# Mutating a minibinder against a GAF domain-containing protein

The target is a GAF domain-containing protein from Oxalobacteraceae.

Target sequence: MNQNLMLSQSLYEMRPEEASILSSAIAARVPFSMFSVLAVDWEKHLVRRMFSTDVVNYPVGGEKKLMDTDWAAHAIGRGEVFFASTQQSMAAAFADYSLLSSLGLKFAMNVPIRQNGKTCITLNLLREMEEFTPYDGCEVLRVFGQWFSKLNSNQNQTT

Starting binder, the first template: MKINENFMADFTEERLSMLTIEMLMELLKGLSKEPKNKKSAAIVFKMLVEKVGGDPEKVKEMMAKEVKDPKVLKNIKKAKKEYEKNQ

Modelled complex:
């Protein structure tokens, strides 16, 4: 039995309040207008939204098929942080670009979280005014690491 | 912004592998501002070597294009030496 699988299962079961704490912790370091968490279902070749700061436009439980896009190739397939900072790159990366554009969202950063060499979730940030930087990506991963470590400590101290 | 050993404490090698080449170069540059960060700089140097296909001279060359400060370049060379000690 691969012991790493036990840790990866808890991320697929992230609770809304846990995701909200992560969202707030990220926002304190890397400002965004919209944040979401997508879970990768490798068996069905789709992503499913686990959390969204805009449930009206991007409801929890929404699904879409994995496509050969720049976003899918980097964030999900290669497990690397993905940036889109131009109209062209945003439109190429996101099938829902017309909705993103109508909301004024011009810049994106998608941060994968891998377990055992596979992306299990992505942390997705969008905003209106400034491109995301390489340093911003480092900060999101650092905040995730702190949040995940605290989450595991709290589960071990269940009283 | 201070990229140092405390900043790096929240990264595993798996999480470092998710960074782009540009992100790893930013970390190496920041760590190399001070020689005391040599161990973390060597880890980031190793990750960059893996990203460019196993060529540490290519990493040194890439950093020399981006970094003007001779002190930072000296510390990058020390990070390369520390990386080589562990091969």
């Amino acid at each position: 039995m691969n012991q790493n699988l036990m840790l990866s299962q808890s991320l697929y079961e992230m609770r809304p309040e846990e995701a909200s704490i992560l969202s707030s912790a990220i926002a304190a370091r890397v400002p965004f207008s919209m944040f979401s968490v997508l879970a990768v279902d490798w068996e069905k070749h789709l992503v499913r939204r686990m959390f969204s700061t805009d449930v009206v436009n991007y409801p929890v439980g929404g699904e879409k098929k994995l496509m050969d896009t720049d976003w899918a190739a980097h964030a999900i397939g290669r497990g690397e942080v993905f940036f889109a900072s131009t109209q062209q790159s945003m439109a190429a990366a996101f099938a829902d670009y017309s909705l993103l554009s109508s909301l004024g969202l011009k810049f994106a950063m998608n941060v994968p979280i891998r377990q055992n060499g596979k992306t299990c979730i992505t942390l997705n940030l969008l905003r209106e005014m400034e491109e995301f930087t390489p340093y911003d990506g480092c900060e999101v991963l650092r905040v995730f690491g702190q949040w995940f470590s605290k989450l595991n400590s709290n589960q071990n101290q269940t009283t | 912004m201070k990229i140092n050993e405390n900043f790096m404490a929240d990264f595993t090698e798996e999480r470092l592998s998710m960074l782009t080449i540009e992100m790893l170069m930013e970390l190496l540059k920041g760590l190399s501002k001070e020689p005391k960060n040599k161990k973390s700089a060597a880890i980031v140097f190793k990750m960059l070597v893996e990203k460019v296909g196993g060529d540490p001279e290519k990493v040194k060359e890439m950093m020399a294009k981006e970094v003007k400060d001779p002190k930072v370049l000296k510390n990058i060379k020390k990070a390369k030496k520390e990386y080589e000690k562990n091969q």

All structures, and all verdicts on whether a mutation helps or harms binding, are computed rather than measured.

## Phe11Asp

The binder's loop residue Phe11 rests against target Cys138, Leu141 and Arg142. Grafting Phe11Asp onto the template is predicted to loosen its grip greatly. No reliable bound arrangement emerges, probably because a short, charged side chain cannot cover this largely nonpolar patch.

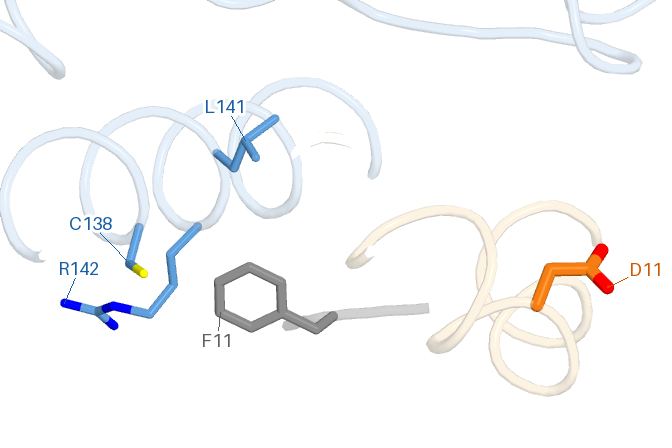
Phe11Asp overlaid on the template's pose, with the old side chain gray, the new one orange and target Cys138, Leu141 and Arg142 blue. The close-ups each come from a single predicted structure, whose polar contacts are dashed; the text follows the consensus of the predictions, so the two can differ.

## Lys51Asp

Lys51, in the binder's fourth helix, forms a salt bridge with target Glu80. Compared with the template, the Lys51Asp mutant shows a predicted loss of affinity. Asp51 finds no lasting contact, and its negative charge likely suits Glu80 poorly.

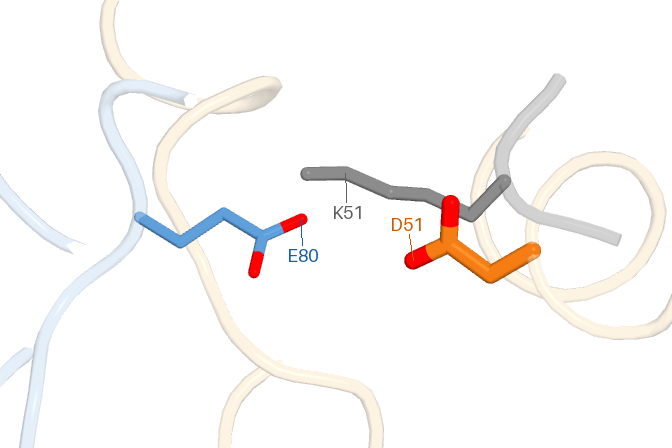
Lys51Asp near target Glu80.

## Met23Val

From the binder's third helix, Met23 contacts target Val81, Phe83, Pro134, Gly137 and Cys138. According to the prediction, Met23Val makes the binder worse at holding the target. Val23 touches target Pro134, Tyr135 and Cys138, apparently too short to reach Val81 and Phe83. Binder Glu26 gains contact with Tyr135, but Ile3 and Phe7 lose it, and Leu27 leaves Cys138.

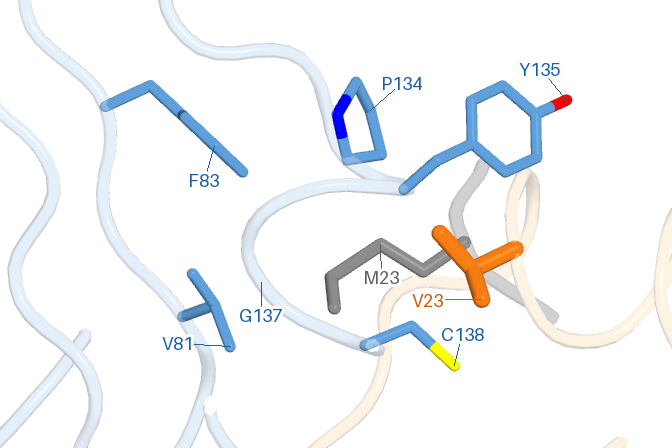
Met23Val among target Val81, Phe83, Pro134, Tyr135, Gly137 and Cys138.

## Phe11His

Phe11His puts a different ring against target Cys138, Leu141 and Arg142. The mutant's modelled grip loosens sharply. Its placement is uncertain, suggesting that a smaller, more polar ring cannot stand in for phenylalanine.

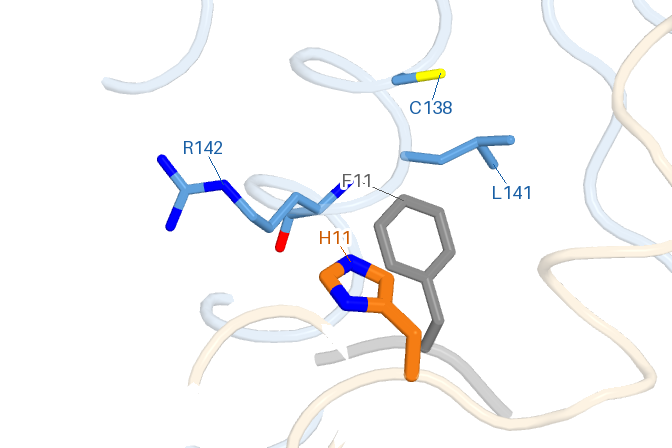
Phe11His overlaid on the template's pose beside target Cys138, Leu141 and Arg142.

## Glu5Asp

Glu5, in the binder's first helix, has no persistent target contact. Introduced here, Glu5Asp is a predicted improvement for binding, and this mutant becomes the template. Asp5 also stays clear of the target. Elsewhere, binder Glu22 meets target Pro134 and Glu26 meets Tyr135, while Met18 leaves Leu141. Any benefit seems indirect.

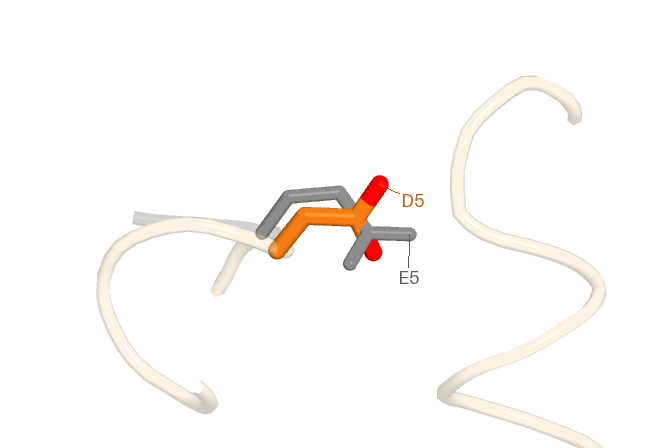
Glu5Asp, with no target residue close enough to draw.

## Leu19Ile

The binder's loop residue Leu19 grazes target Glu80 and Leu141. Following Leu19Ile, predicted affinity falls far below the template's. Ile19 packs against Leu141, but binder Glu14, Met18 and Glu26 lose their respective contacts with target Gly117, Gly79 and Tyr135. Branching next to the backbone may disturb the loop that positions these residues.

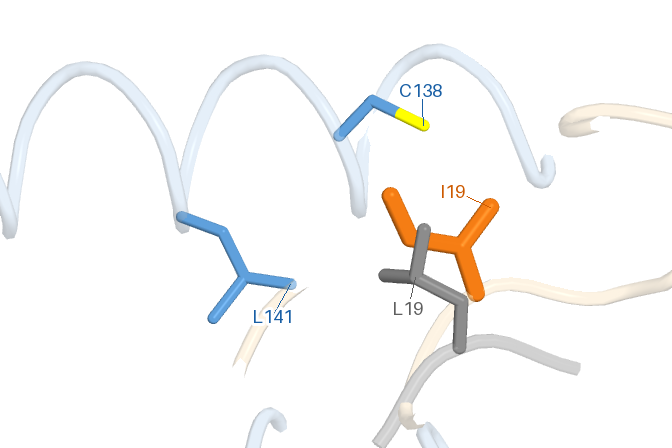
Leu19Ile near target Cys138 and Leu141.

## Lys51Glu

Lys51Glu replaces the binder's salt-bridge partner for target Glu80. Grafting it onto the template greatly weakens the computed grip. The mutant has no dependable pose. As with aspartate, an attraction has probably become a repulsion, and the longer glutamate may bring the like charges closer.

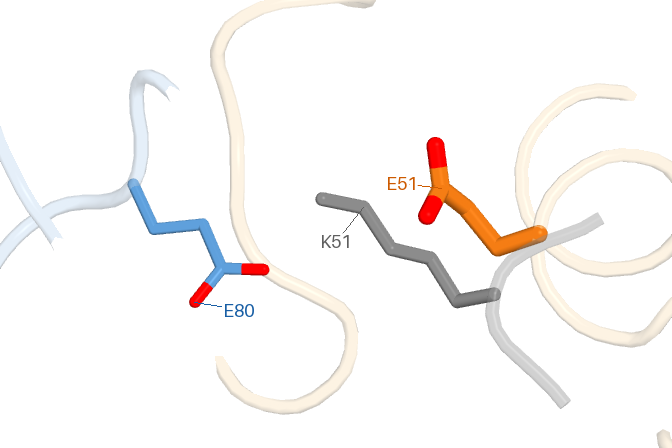
Lys51Glu near target Glu80.

## Phe11Arg

Phe11Arg replaces the ring lying on target Cys138, Leu141 and Arg142 with a long, basic side chain. Relative to the template, the mutant shows a large predicted loss of affinity. No convincing complex forms, plausibly because arginine brings charge to a nonpolar patch beside the already positive Arg142.

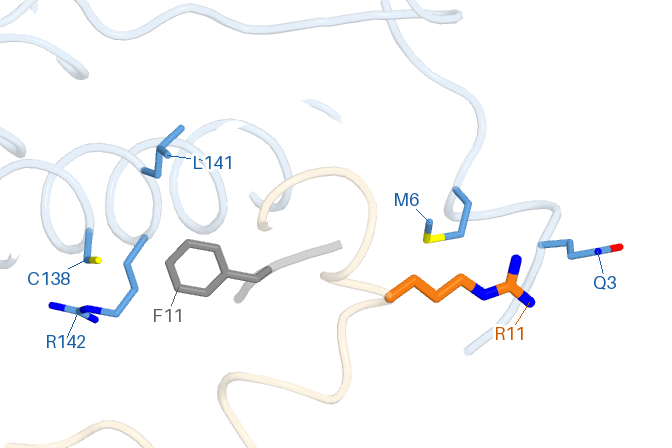
Phe11Arg overlaid on the template's pose, with target Gln3, Met6, Cys138, Leu141 and Arg142.

## Arg15Lys

Arg15, in the binder's second helix, brushes target Leu141, Phe144 and Gly145. The prediction is that Arg15Lys makes the binder much worse at holding on. Lys15 misses Phe144. Binder Glu26 gains target Pro134, but Asp10, Glu14 and Met18 lose contacts with Gln146, Gly117 and Gly79, respectively. Charge alone seems insufficient, so arginine's flat tip may matter.

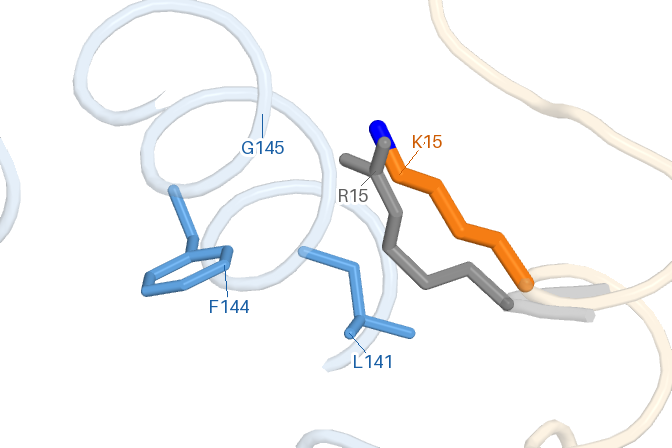
Arg15Lys beside target Leu141, Phe144 and Gly145.

## Ser17Met

In the template, the binder's second-helix residue Ser17 just reaches target Gly79. With Ser17Met, the modelled grip slackens. Met17 only skims target Gly79 and Glu80, so its hydrophobic bulk probably finds little to bury against.

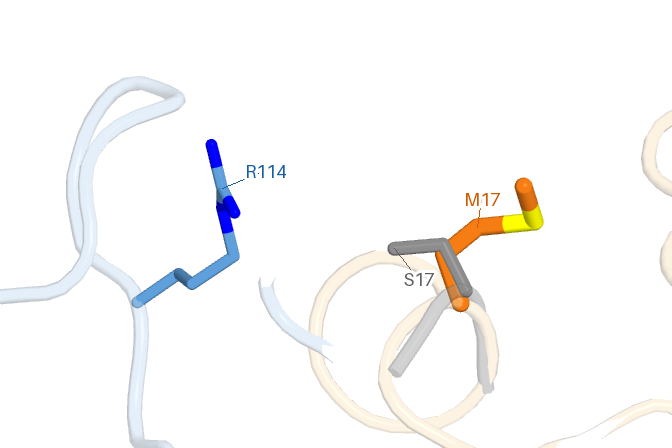
Ser17Met near target Arg114.

## Glu14Leu

Glu14, also in the binder's second helix, lies against target Arg114 and hydrogen-bonds to the Gly117 backbone. Glu14Leu is a predicted setback for binding. Leu14 hardly meets Arg114 and cannot make that hydrogen bond, which likely explains the decline.

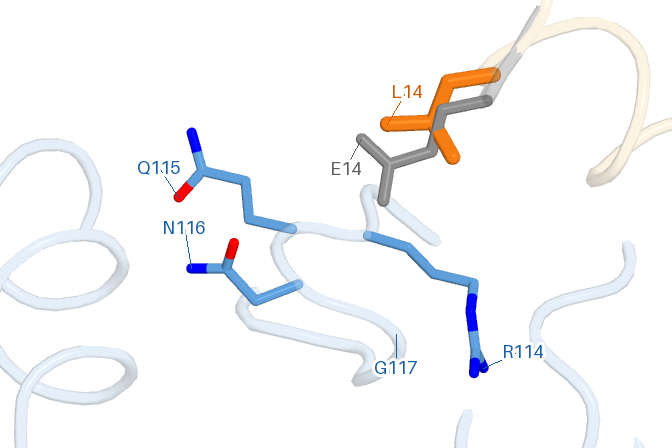
Glu14Leu beside target Arg114, Gln115, Asn116 and Gly117.

## Phe11Met

Phe11Met offers target Cys138, Leu141 and Arg142 a flexible, nonpolar chain in place of the ring. Computed affinity decreases relative to the template, though less than with the polar replacements. Met11 keeps Leu141 and Arg142, while binder Leu19 picks up Cys138. Target Tyr135 gains a hydrogen bond to binder Glu26 but loses Met1 and Phe7, and binder Met18 leaves Gly79. Hydrophobicity appears to preserve the pose, with phenylalanine's broad face fitting better.

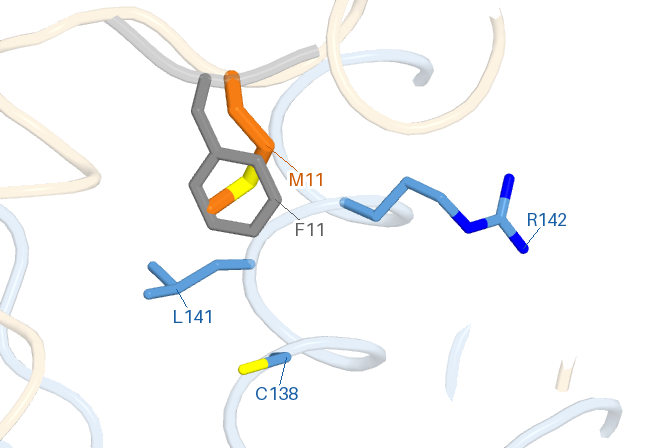
Phe11Met against target Cys138, Leu141 and Arg142.

## Ser17Asp

Ser17Asp adds a negative charge where the binder lightly touches target Gly79. Grafting it onto the template leaves the predicted grip about the same, and it is not carried forward. Asp17 forms a salt bridge with target Arg114, whose benefit may be offset by the cost of drawing charged groups out of water.

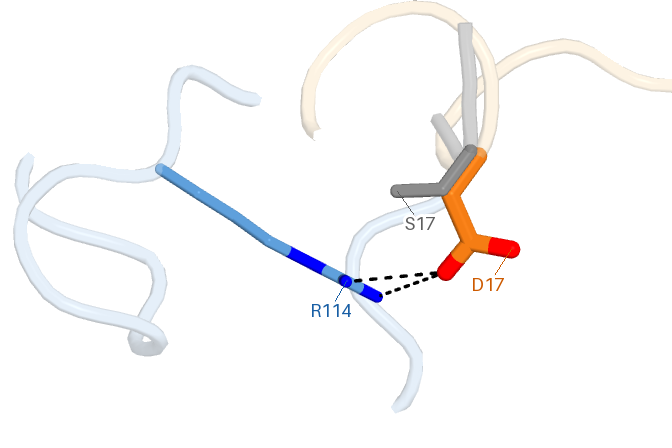
Ser17Asp near target Arg114.

## Leu27Gln

Leu27, in the binder's third helix, sits against target Cys138. Compared with the template, the Leu27Gln mutant shows a steep drop in predicted affinity. Gln27 still touches Cys138, but the pose shifts. Binder Met1, Ile3 and Phe7 lose target Tyr135, Phe7 moves to Ile113 and Phe144, and Met8 meets Leu141. Leucine's nonpolar packing may hold the binder in register.

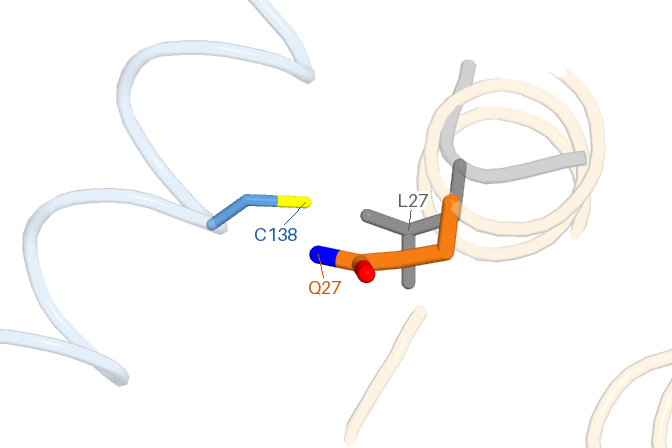
Leu27Gln beside target Cys138.

## Arg15Gln

Arg15Gln removes the charge from the binder residue that skirts target Leu141, Phe144 and Gly145. By the prediction, it makes the binder worse at holding the target. Gln15 packs against Phe144 and hydrogen-bonds to the target's Arg114 backbone, yet binder Met1 and Phe7 lose Tyr135. As with lysine, contacts fail elsewhere, suggesting that arginine supports the wider arrangement.

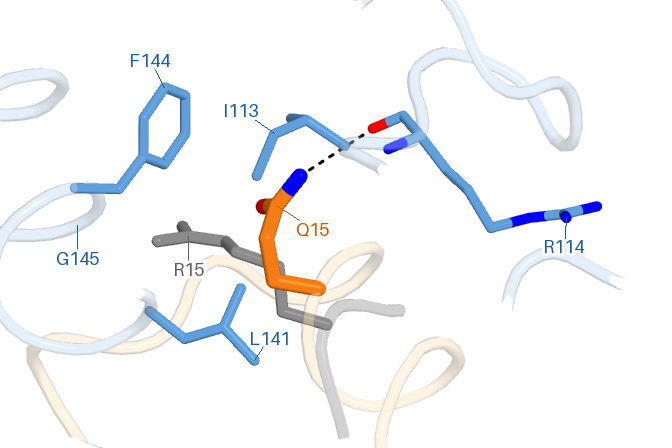
Arg15Gln among target Ile113, Arg114, Leu141, Phe144 and Gly145.

## Glu22Asp

Glu22, in the binder's third helix, contacts target Pro134. The modelled grip of the Glu22Asp mutant tightens, and it becomes the template, retaining Asp5. Asp22 touches the same proline, so the contacts do not explain the gain.

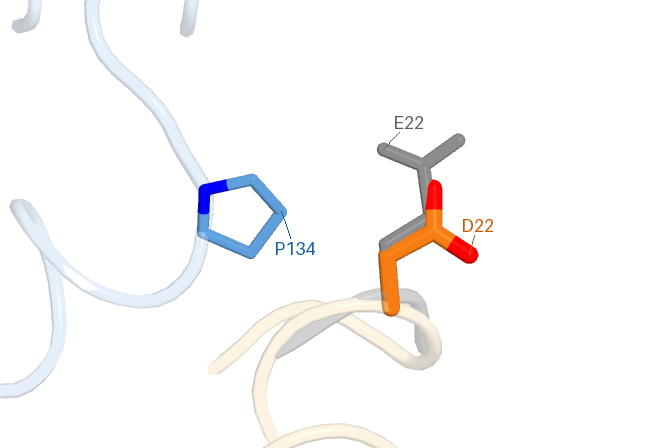
Glu22Asp beside target Pro134.

## Asp10Tyr

The binder's loop residue Asp10 lies against target Arg142 and Gln146, making a salt bridge to the former and a hydrogen bond to the latter. Asp10Tyr is a computed improvement for binding and joins the template. Tyr10 gives up those bonds and spreads over target Gly145, Gln146 and Ser149, while binder Arg15 leaves Leu141. Glycine's lack of a side chain likely lets the ring lie close to the target helix.

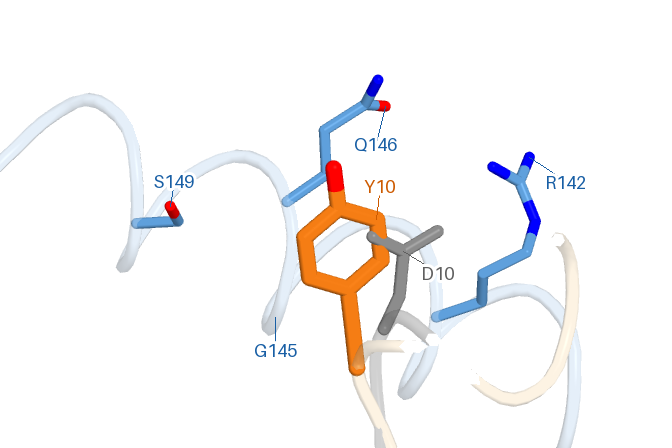
Asp10Tyr with target Arg142, Gly145, Gln146 and Ser149.

## Tyr10Leu

Tyr10Leu replaces the binder ring covering target Gly145, Gln146 and Ser149. With the template as reference, predicted affinity decreases sharply. No trustworthy pose results, perhaps because leucine supplies neither tyrosine's flat surface nor aspartate's polar bonds.

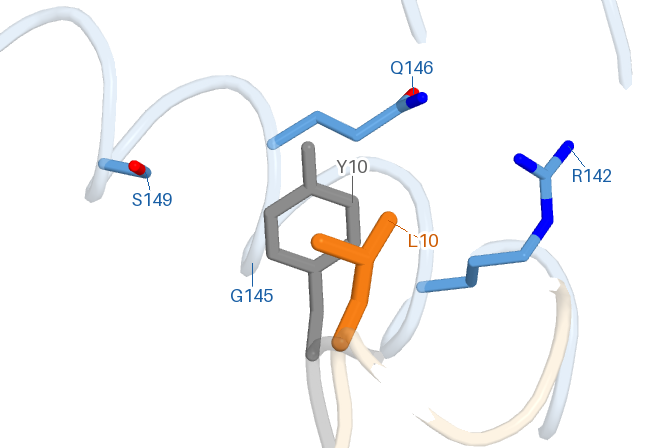
Tyr10Leu with target Arg142, Gly145, Gln146 and Ser149.

## The resulting design

The best design carries Glu5Asp, Asp10Tyr and Glu22Asp. It is predicted to bind far better than the starting binder, and its interface is modelled with confidence.

Final sequence: MKINDNFMAYFTEERLSMLTIDMLMELLKGLSKEPKNKKSAAIVFKMLVEKVGGDPEKVKEMMAKEVKDPKVLKNIKKAKKEYEKNQ

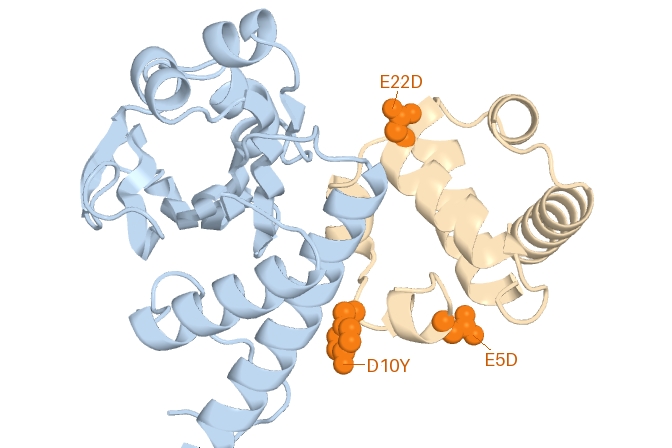
The final complex, with the target pale blue, the binder pale orange and the side chains changed by Glu5Asp, Asp10Tyr and Glu22Asp as orange spheres.

## What this target wants

The predictions favor nonpolar packing along the target helix around Cys138 and Leu141. On the binder, this means phenylalanine at 11, a long methionine at 23 that also reaches target Val81 and Phe83, and leucine at 19 and 27. Farther along the helix, tyrosine at 10 is preferred over target Gly145. Binder Met1, Ile3 and Phe7 gather around target Tyr135, and Met18 pairs backbones with target Val81, though none of these was mutated.

Among polar residues, the predictions favor binder Lys51 opposite target Glu80, Glu14 beside target Arg114 and Gly117, and Arg15 near target Phe144. Position 17 accepts serine or aspartate. Aspartate is preferred to glutamate at 5 and 22, for reasons that remain unclear.

The predictions argue against polar side chains at binder positions 11 and 27, acids at 51, valine at 23, leucine at 10 or 14, and methionine at 17. Even conservative swaps such as Leu19Ile and Arg15Lys can be costly, and a new salt bridge or hydrogen bond does not by itself improve predicted binding.